The target is a bacterial 5-carboxymethyl-2-hydroxymuconate isomerase.

Target sequence: MPHLVIDYADSLAPSLDMDAIMDDLHAAAMQSGLFKETDIKVRAESWRHWRLAGNQAPLAHKHGFVNLHCHQLEGRSDDNKSRLADILMEALKPHCEAAREVSVEIVEITRATYRKHKA

Starting antibody Fv, with heavy and light chains each numbered sequentially: VH: QVQLVQSGAEVKKPGASVKVSCKASGYKFRYSPINWVRQATGQGLEWMGWMNPLLNKEGYAQKFQGRVTMTRNTSISTAYMELSSLRSEDTAVYYCARQGPTGGPDGLSGMDVWGQGTTVTVSS VL: QSVLTQPPSVSAAPGQKVTISCSGSSSNIGSYYVYWYQQLPGTAPKLLIYSNNKRPSGIPDRFSGSKSGTSATLGITGLQTGDEADYYCGTSESSLSYDQVFGGGTKLTVL

Predicted structure:
């Protein structure tokens, strides 16, 4: 832990430098002070089929979504989780000017049910 | 080796400005904020502000708002602090210090690497 | 006046133990990790303790830190003449503003 998982509308791909986004999210997770660098995993997936409520192209060529889930172990304070969400959003949002919606979610994993094998 | 190397001593007159540089090496400059801290002779440490190259943001202690500017040139891994409208009370040693990376869930590691300091003397 | 309060000076003989206190509030020490810095005469500060009680590599285990409520303590055992320095506590007040605060410093004299 943690796992940083990016989901985005496939039509945004030409405007998203995903390598730069993943590098910046890795660095933002480091700056949170909550994780060891060697434990941070980042991945991204595009969605060919998606829908946002309302008009899909309403404002000056903004469309689609970029969503980040940060999966972490339970037990952190609400202040630390809020700080983590803010740092990740600040690193993510500048890359996503073409997106209509950008969101960050902190997802807690139950410690008792987590297993990891690391070579 | 992780190092912060600062520019040399400065002598200034009241009302002038000074710009101190802080060149980083041995780590990825974008990954850690740089703090600026000063110390007048025989006095304690005084935090002036910070600059975060990842977020392209900076923040200043209230005492220095309007007189200090903290910038960076990421291509040469260098941070800058400029203090304007200098007074004799600004005579001090000025340090840059890295906000260090952490090794786990214990939080931020504080200012783990310090520059050698830059003496700024403000006199008539 | 410093937000974090430290005694101005402490002293003890070689081989003895000293403690240096750092008093704050719920908005700083009570909410965030405490750091300790050593400043030897004529040198830049050096990180001594981070995250309340952890030592960077190269810092001997005779230096220790602890935190309780809104107060923190630096402990030094087996005191040596080379430990004569100024000692500062520090903490954050908000990660979003990145504001840092220092104590006023404590001069340690080894008699």
């Amino acid at each position: 832990m943690p796992h940083l998982v990016i989901d985005y509308a496939d039509s945004l791909a030409p405007s998203l430098d995903m390598d730069a986004i993943m590098d910046d999210l890795h660095a933002a997770a480091m700056q949170s002070g909550l994780f060891k660098e060697t434990d941070i995993k980042v991945r991204a997936e595009s969605w060919r089929h998606w829908r946002l409520a309302g008009n899909q192209a309403p404002l000056a060529h903004k469309h689609g979504f970029v969503n980040l889930h940060c999966h972490q172990l339970e037990g952190r304070s609400d202040d630390n989780k809020s700080r983590l969400a803010d740092i990740l959003m600040e690193a993510l949002k500048p890359h996503c000017e073409a997106a209509r919606e950008v969101s960050v979610e902190i997802v807690e994993i139950t410690r008792a049910t987590y297993r990891k094998h690391k070579a | 080796q992780v190092q912060l190397v600062q520019s040399g001593a400065e002598v200034k007159k009241p009302g002038a400005s000074v710009k101190v540089s802080c060149k980083a090496s041995g780590y990825k400059f974008r990954y850690s904020p740089i703090n600026w801290v000063r110390q007048a002779t025989g006095q304690g440490l005084e935090w002036m502000g910070w600059m975060n190259p990842l977020l392209n943001k900076e923040g200043y202690a209230q005492k220095f708002q309007g007189r200090v500017t903290m910038t960076r040139n990421t291509s040469i891994s260098t941070a800058y602090m400029e203090l304007s409208s200098l007074r004799s009370e600004d005579t001090a040693v000025y340090y840059c210090a890295r906000q260090g990376p952490t090794g786990g869930p214990d939080g931020l590691s504080g200012m783990d690497v310090w520059g050698q300091g830059t003496t700024v003397t403000v006199s008539s | 006046q410093s937000v974090l309060t430290q005694p101005p000076s402490v002293s003890a003989a070689p081989g003895q133990k000293v403690t240096i206190s750092c008093s704050g509030s719920s908005s700083n020490i009570g909410s965030y990790y405490v750091y300790w810095y050593q400043q030897l005469p004529g040198t830049a500060p050096k990180l001594l303790i981070y995250s309340n009680n952890k030592r960077p590599s190269g810092i001997p285990d005779r230096f220790s830190g602890s935190k309780s409520g809104t107060s923190a303590t630096l402990g030094i055992t087996g005191l040596q003449t080379g430990d004569e320095a100024d000692y500062y506590c520090g903490t954050s007040e908000s990660s979003l503003s990145y504001d840092q605060v220092f104590g006023g410093g404590t001069k340690l004299t080894v008699l």

All structures and outcomes described here are computed predictions about the interface, not measurements.

What does heavy Gly104→Glu, in CDR-H3, do to the starting design?

Result: Predicted affinity increases, and this variant becomes the current lead. The glycine grazes target Gly33, Leu34 and Phe35, and the glutamate only the first two, so its own contacts do not explain the gain. The benefit may be indirect: heavy Tyr31 gains a hydrogen bond to target His26 and packing against target Met30, while heavy Arg30 takes over from it in making a backbone hydrogen bond to target Gln31.

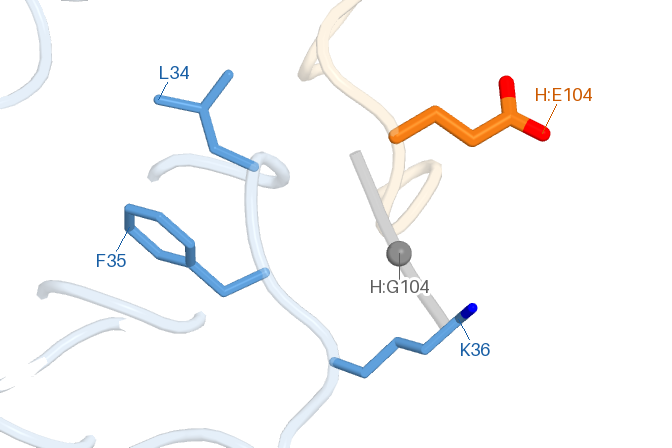
Heavy Gly104→Glu, with the old residue in gray, the new one in orange and target Leu34, Phe35 and Lys36 in blue. Each close-up shows one of several predicted models, with close polar atoms joined by dashes; a bond that most other predictions lack is treated as absent in the text.

How do heavy Arg30→Tyr and Ser32→Thr in CDR-H1 fare together with heavy Leu54→Tyr in CDR-H2?

Result: The combination is a large predicted loss. In the current lead, heavy Arg30 forms a salt bridge with target Asp24, heavy Ser32 brushes target Gln31, and heavy Leu54 lies against target Asp24, Ala27, Ala28 and Gln31. The variant cannot be placed reliably on the target. Lost charge pairing and added bulk against the helix are both plausible causes.

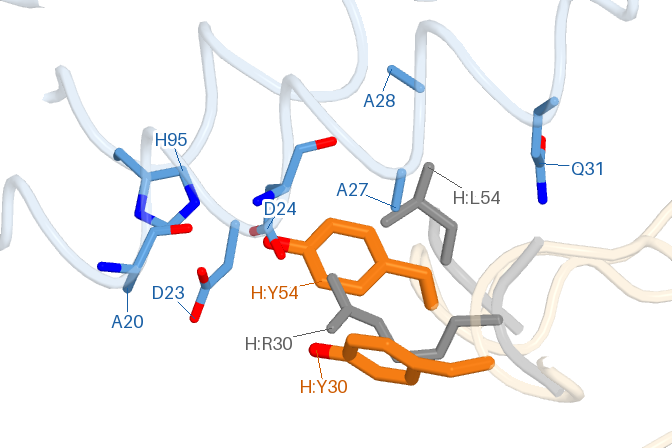
Heavy Leu54→Tyr and Arg30→Tyr, overlaid near target Asp24, Ala27, Ala28 and Gln31.

What follows from heavy Arg30→Lys combined with heavy Pro101→Phe and Asp106→Gly in CDR-H3?

Result: This variant comes out ahead in the prediction, and all three mutations are carried forward. Heavy Lys30 keeps the salt bridge with target Asp24, though not the backbone hydrogen bond to target Gln31. Where the proline rests on target Gly33, heavy Phe101 reaches target Met30 and Gln31. Heavy position 106 trades a backbone hydrogen bond to target Asn80 for one between its main chain and that of target Gly33.

The binder also shifts, moving heavy Tyr31 from target His26 and Met30 toward Asp24. An aromatic ring suits a methionine neighbor, and glycine lets a loop bend more freely, but no one mutation can be given the credit.

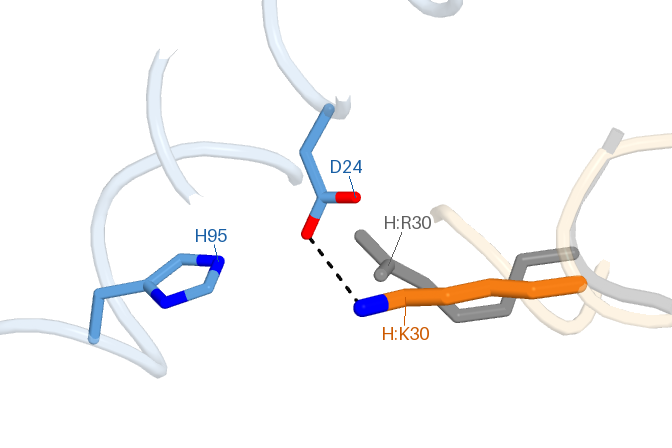
Heavy Arg30→Lys, overlaid near target Asp24 and His95.

What is the effect of heavy Tyr31→Thr with heavy Leu55→Arg?

Result: Predicted affinity decreases sharply. Heavy Thr31 still meets target Ala27 and Gln31, but loses the tyrosine's packing against target Asp23 and Asp24 and its hydrogen bond to the latter. Heavy Arg55 gains a salt bridge with target Glu90 while giving up the leucine's contacts with target Ile87 and Ala91. The binder moves, and the new charge pair apparently cannot make up for the lost packing.

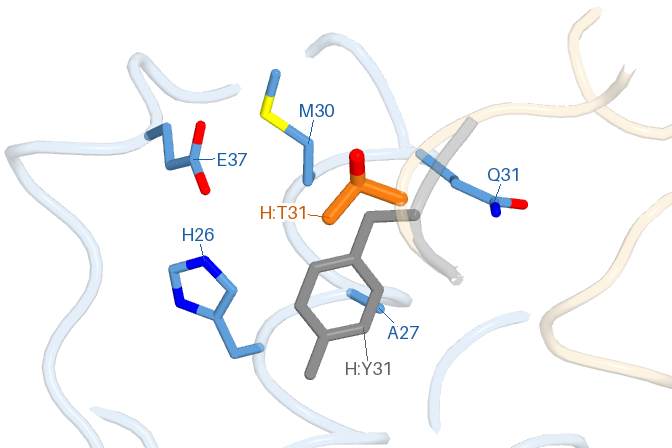
Heavy Tyr31→Thr, overlaid near target His26, Ala27, Met30, Gln31 and Glu37.

How does a variant with heavy Lys30→Arg, Tyr31→Lys and Pro105→Asp compare?

Result: It is computed to be strongly unfavorable. Heavy Arg30 holds the salt bridge with target Asp24, and heavy Lys31 adds one with target Glu37 but lacks the ring's contacts with target Asp23 and Asp24. In CDR-H3, the proline's packing against target Phe35 and Lys36 disappears, as do the loop's main-chain hydrogen bonds to target Gly33 and Glu37. The altered pose also pairs heavy Lys57 with target Glu90, so extra salt bridges alone seem a poor guide here.

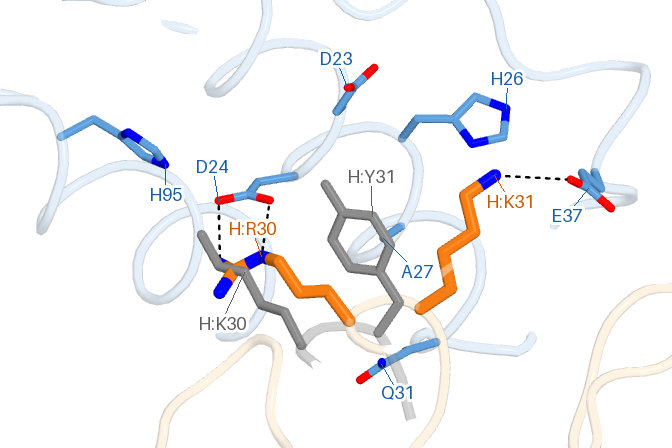
Heavy Tyr31→Lys and Lys30→Arg beside target Asp23, Asp24, Ala27, Gln31 and Glu37.

What happens with heavy Tyr31→Asn and Pro33→Asp, both in CDR-H1?

Result: The pair falls far behind in the prediction. No dependable bound arrangement emerges, so the new contacts are unknown. Asparagine lacks the broad ring that covers target Asp23, Asp24 and Ala27, and aspartate brings a charge where proline lightly touches target Gln31. Either could be responsible.

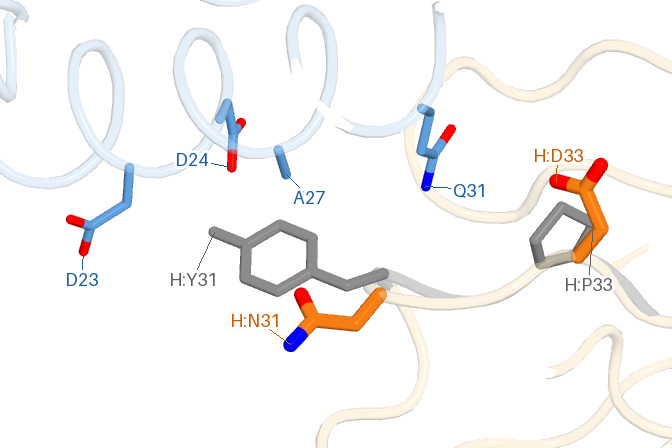
Heavy Tyr31→Asn and Pro33→Asp, overlaid near target Asp23, Asp24, Ala27 and Gln31.

Where do heavy Pro33→Gln and Gly103→Arg take the design?

Result: They bring a large predicted loss. Heavy Gln33 has no lasting contact with the target. Heavy Arg103 lies against target Glu37 and forms a salt bridge with it, replacing the glycine's main-chain hydrogen bond, while heavy Glu104 loses its packing against target Lys36. CDR-H3 may need glycine's flexibility here, although the polar residue at heavy position 33 could also be costly.

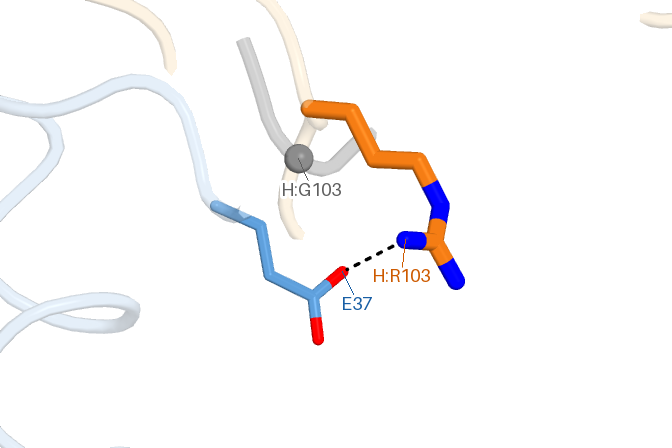
Heavy Gly103→Arg beside target Glu37.

What about heavy Leu108→Tyr in CDR-H3 together with light Leu96→Tyr in CDR-L3?

Result: Predicted affinity is essentially unchanged, and the current lead stays. Heavy Tyr108 just reaches target Gln31, whereas the leucine has no consistent partner. Light Tyr96 keeps the contact with target Arg83 but not with target Ser32. Both rings appear to fit without adding much.

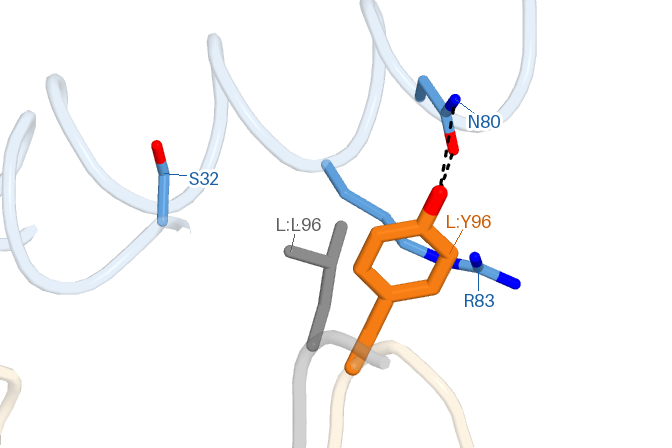
Light Leu96→Tyr beside target Ser32, Asn80 and Arg83.

And what does light Leu96→Tyr do alone?

Result: It comes out about level in the prediction and is not kept. The tyrosine sits against target Ser32 and Arg83, as the leucine does, and adds a hydrogen bond to target Asn80. That bond may do little more than replace bonds to water.

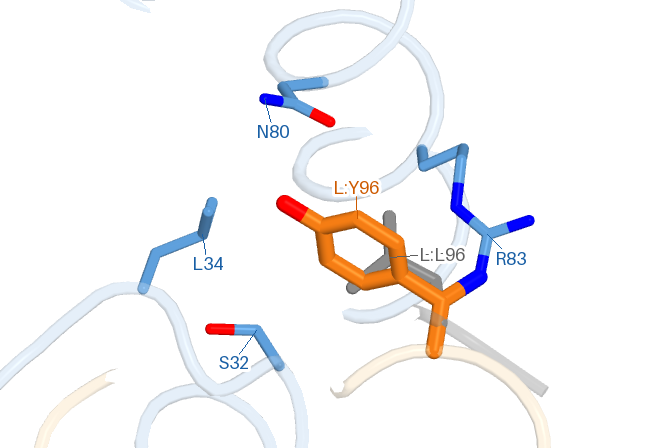
Light Leu96→Tyr beside target Ser32, Leu34, Asn80 and Arg83.

How do heavy Lys30→Arg and Pro33→Ile fare together?

Result: The pair is a predicted gain and gives the new current lead. Heavy Arg30 keeps the salt bridge with target Asp24 and regains the backbone hydrogen bond to target Gln31. Heavy Ile33, like the proline, only skims that glutamine. As the binder repositions, heavy Tyr31 leaves target Asp24 to settle against target His26 and Met30, with a hydrogen bond to the histidine. This reseating of CDR-H1 may explain the gain, but the two mutations' shares cannot be separated.

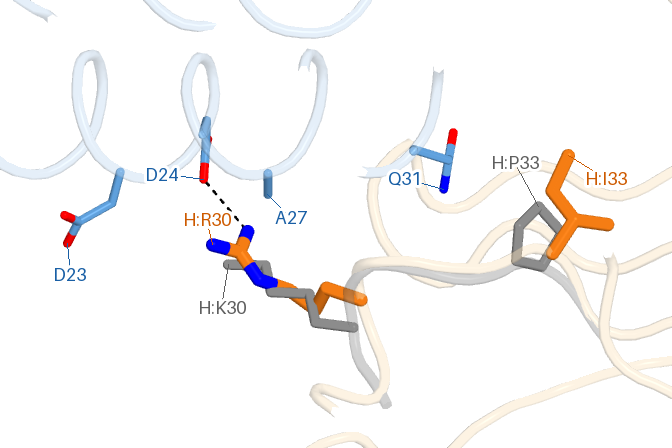
Heavy Lys30→Arg and Pro33→Ile, overlaid near target Asp23, Asp24, Ala27 and Gln31.

What comes of heavy Tyr31→Met with heavy Glu104→Leu?

Result: The variant is computed to be highly unfavorable. In the current lead, heavy Tyr31 nestles among target His26, Ala27, Met30 and Glu37 and hydrogen-bonds to the histidine and the glutamate. Methionine retains only the alanine contact, and the pose changes. Heavy position 104 stays at the fringe, moving from target Gly33 and Leu34 to Phe35 and Lys36. The contacts point toward the missing tyrosine, though this variant does not isolate it.

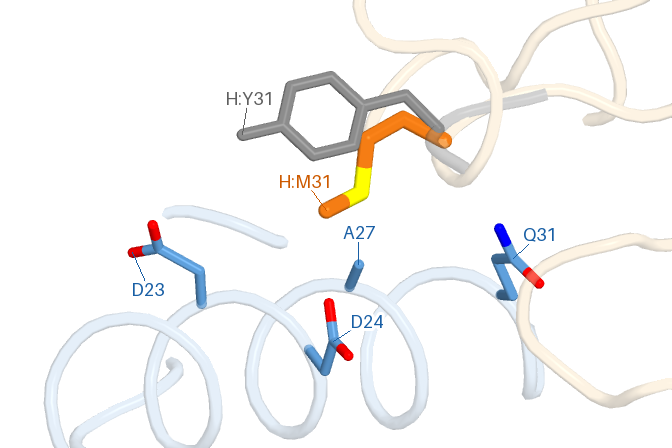
Heavy Tyr31→Met, overlaid near target Asp23, Asp24, Ala27 and Gln31.

What does heavy Leu54→Tyr do by itself?

Result: Predicted affinity decreases steeply. The leucine fits against target Ala27, Ala28 and Gln31, whereas the tyrosine variant has no trustworthy placement. The small alanines let the binder approach the helix closely, probably leaving too little room for a ring. This mutation may also have been enough to undo the earlier triple variant that contains it.

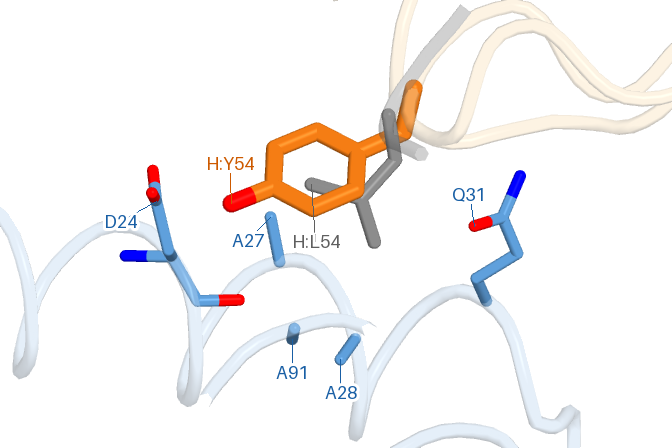
Heavy Leu54→Tyr beside target Asp24, Ala27, Ala28, Gln31 and Ala91.

How does heavy Leu54→Phe compare with the current lead?

Result: It comes out far behind in the prediction. Phenylalanine keeps the leucine's partners and also reaches target Asp24 and Ala91, so lost contacts do not explain the outcome. Since both aromatic residues fare poorly, ring size or shape is a likelier problem than tyrosine's hydroxyl. Touching more of the target need not mean fitting it better.

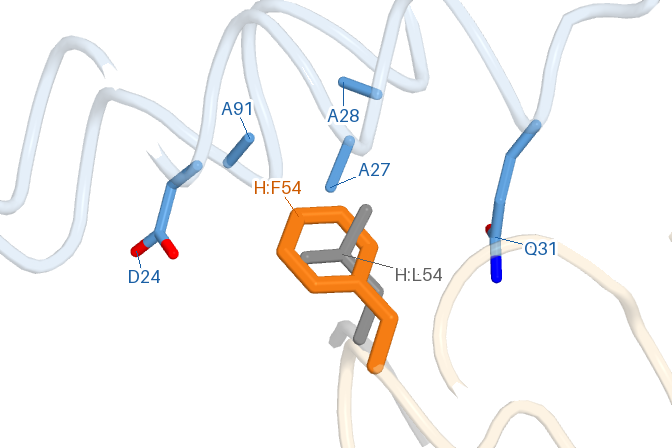
Heavy Leu54→Phe beside target Asp24, Ala27, Ala28, Gln31 and Ala91.

What is the effect of heavy Ile33→Asp alone?

Result: The predicted loss is large. The isoleucine makes only glancing contact with target Gln31, yet with aspartate the binder finds no convincing pose. Proline and isoleucine both appear in leads, while every variant with aspartate or glutamine here does much worse. A nonpolar residue may therefore help support the shape of the binding loops.

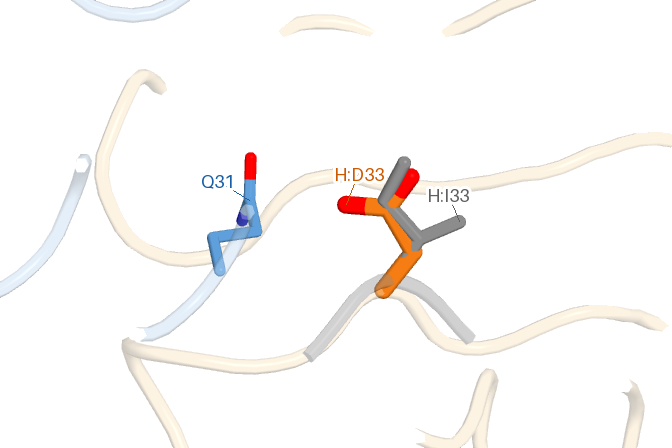
Heavy Ile33→Asp, overlaid near target Gln31.

What happens when heavy Tyr31→Asp is paired with heavy Gly107→Ser in CDR-H3?

Result: Together they are computed to be very unfavorable. Heavy Asp31 loses the tyrosine's packing and its hydrogen bonds to target His26 and Glu37, and lies near target Asp24, where like charges probably repel. Heavy Ser107 gives up the glycine's faint contacts with target Ser32, Gly33, Leu34 and Arg83. The binder shifts, breaking the links from heavy Lys57 to target Glu90 and from heavy Gly103 to target Gly33. Both mutations may contribute.

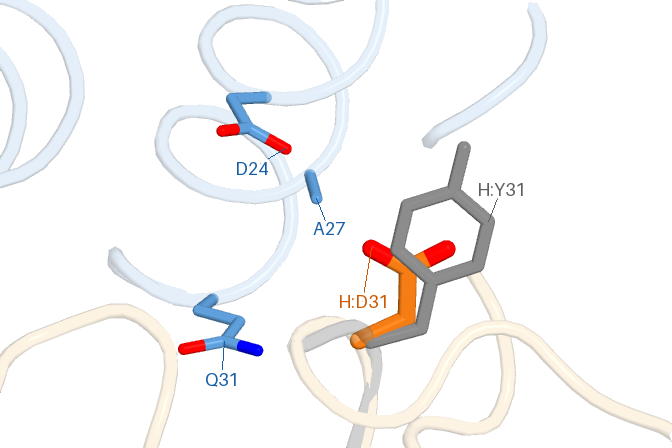
Heavy Tyr31→Asp, overlaid near target Asp24, Ala27 and Gln31.

How does the design respond to heavy Leu108→Pro?

Result: Predicted affinity decreases. In the current lead this leucine rests against target Arg83, while proline only grazes target Arg83 and Ser32. Heavy Pro105 and Gly106 also lose their backbone hydrogen bonds to target Asn80, suggesting that the new proline's restricted backbone reshapes the neighboring stretch of CDR-H3.

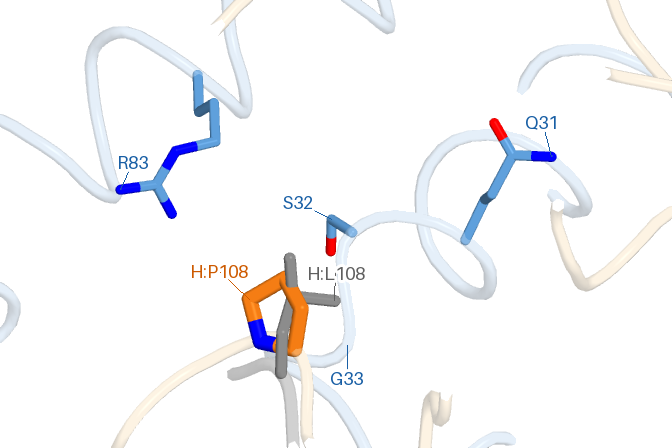
Heavy Leu108→Pro beside target Gln31, Ser32, Gly33 and Arg83.

What does heavy Tyr31→Leu do on its own?

Result: It produces a large predicted loss. Leucine merely brushes target Ala27 and Gln31, and its side chain cannot replace the hydrogen bonds to target His26 and Glu37. The binder moves, and heavy Arg30 and Gly103 lose their backbone hydrogen bonds to the target. This variant isolates heavy position 31 and suggests that hydrophobicity is not enough: the site seems to favor tyrosine's combination of reach, flat ring and hydroxyl.

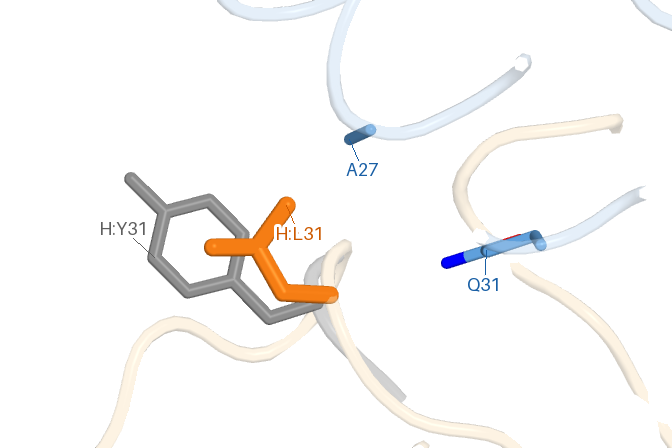
Heavy Tyr31→Leu, overlaid near target Ala27 and Gln31.

The best design overall carries heavy Pro33→Ile, Pro101→Phe, Gly104→Glu and Asp106→Gly, with heavy position 30 back at its starting arginine and the light chain unchanged. It comes out far ahead of the start in the prediction, and its interface is modelled with confidence.

Its sequence: VH: QVQLVQSGAEVKKPGASVKVSCKASGYKFRYSIINWVRQATGQGLEWMGWMNPLLNKEGYAQKFQGRVTMTRNTSISTAYMELSSLRSEDTAVYYCARQGFTGEPGGLSGMDVWGQGTTVTVSS VL: QSVLTQPPSVSAAPGQKVTISCSGSSSNIGSYYVYWYQQLPGTAPKLLIYSNNKRPSGIPDRFSGSKSGTSATLGITGLQTGDEADYYCGTSESSLSYDQVFGGGTKLTVL

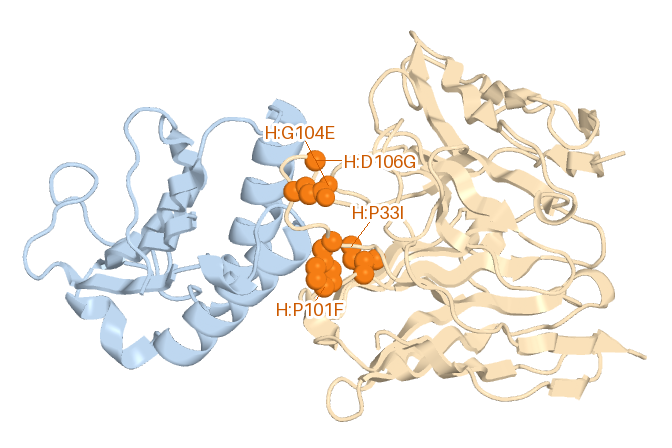
The whole final complex, with the target in pale blue, the binder in pale orange and the side chains that differ from the start as orange spheres.

The predictions favor a binder whose heavy chain fits closely against the target helix around Asp24 to Gln31. The clearest preferences are tyrosine at heavy 31, which both packs and hydrogen-bonds, and leucine at heavy 54, against target Ala27 and Ala28. Around them, the best design has a positive side chain at heavy 30 for target Asp24, heavy Asn52 hydrogen-bonded to target Gln31, and a nonpolar residue at heavy 33. On the other contacted helix, heavy Leu55 lies against target Glu90 and Ala91, and heavy Lys57 pairs with that glutamate.

In CDR-H3, the favored combination has heavy Phe101 against target Met30, glutamate at heavy 104, glycines at heavy 103 and 106 making backbone hydrogen bonds, and heavy Leu108 against target Arg83. Light position 96 accepts leucine or tyrosine about equally. The predictions argue against replacing heavy Tyr31, and against an aromatic ring at heavy 54, aspartate at heavy 33 or proline at heavy 108. They also disfavor the variants that gain salt bridges while giving up close packing or main-chain hydrogen bonds.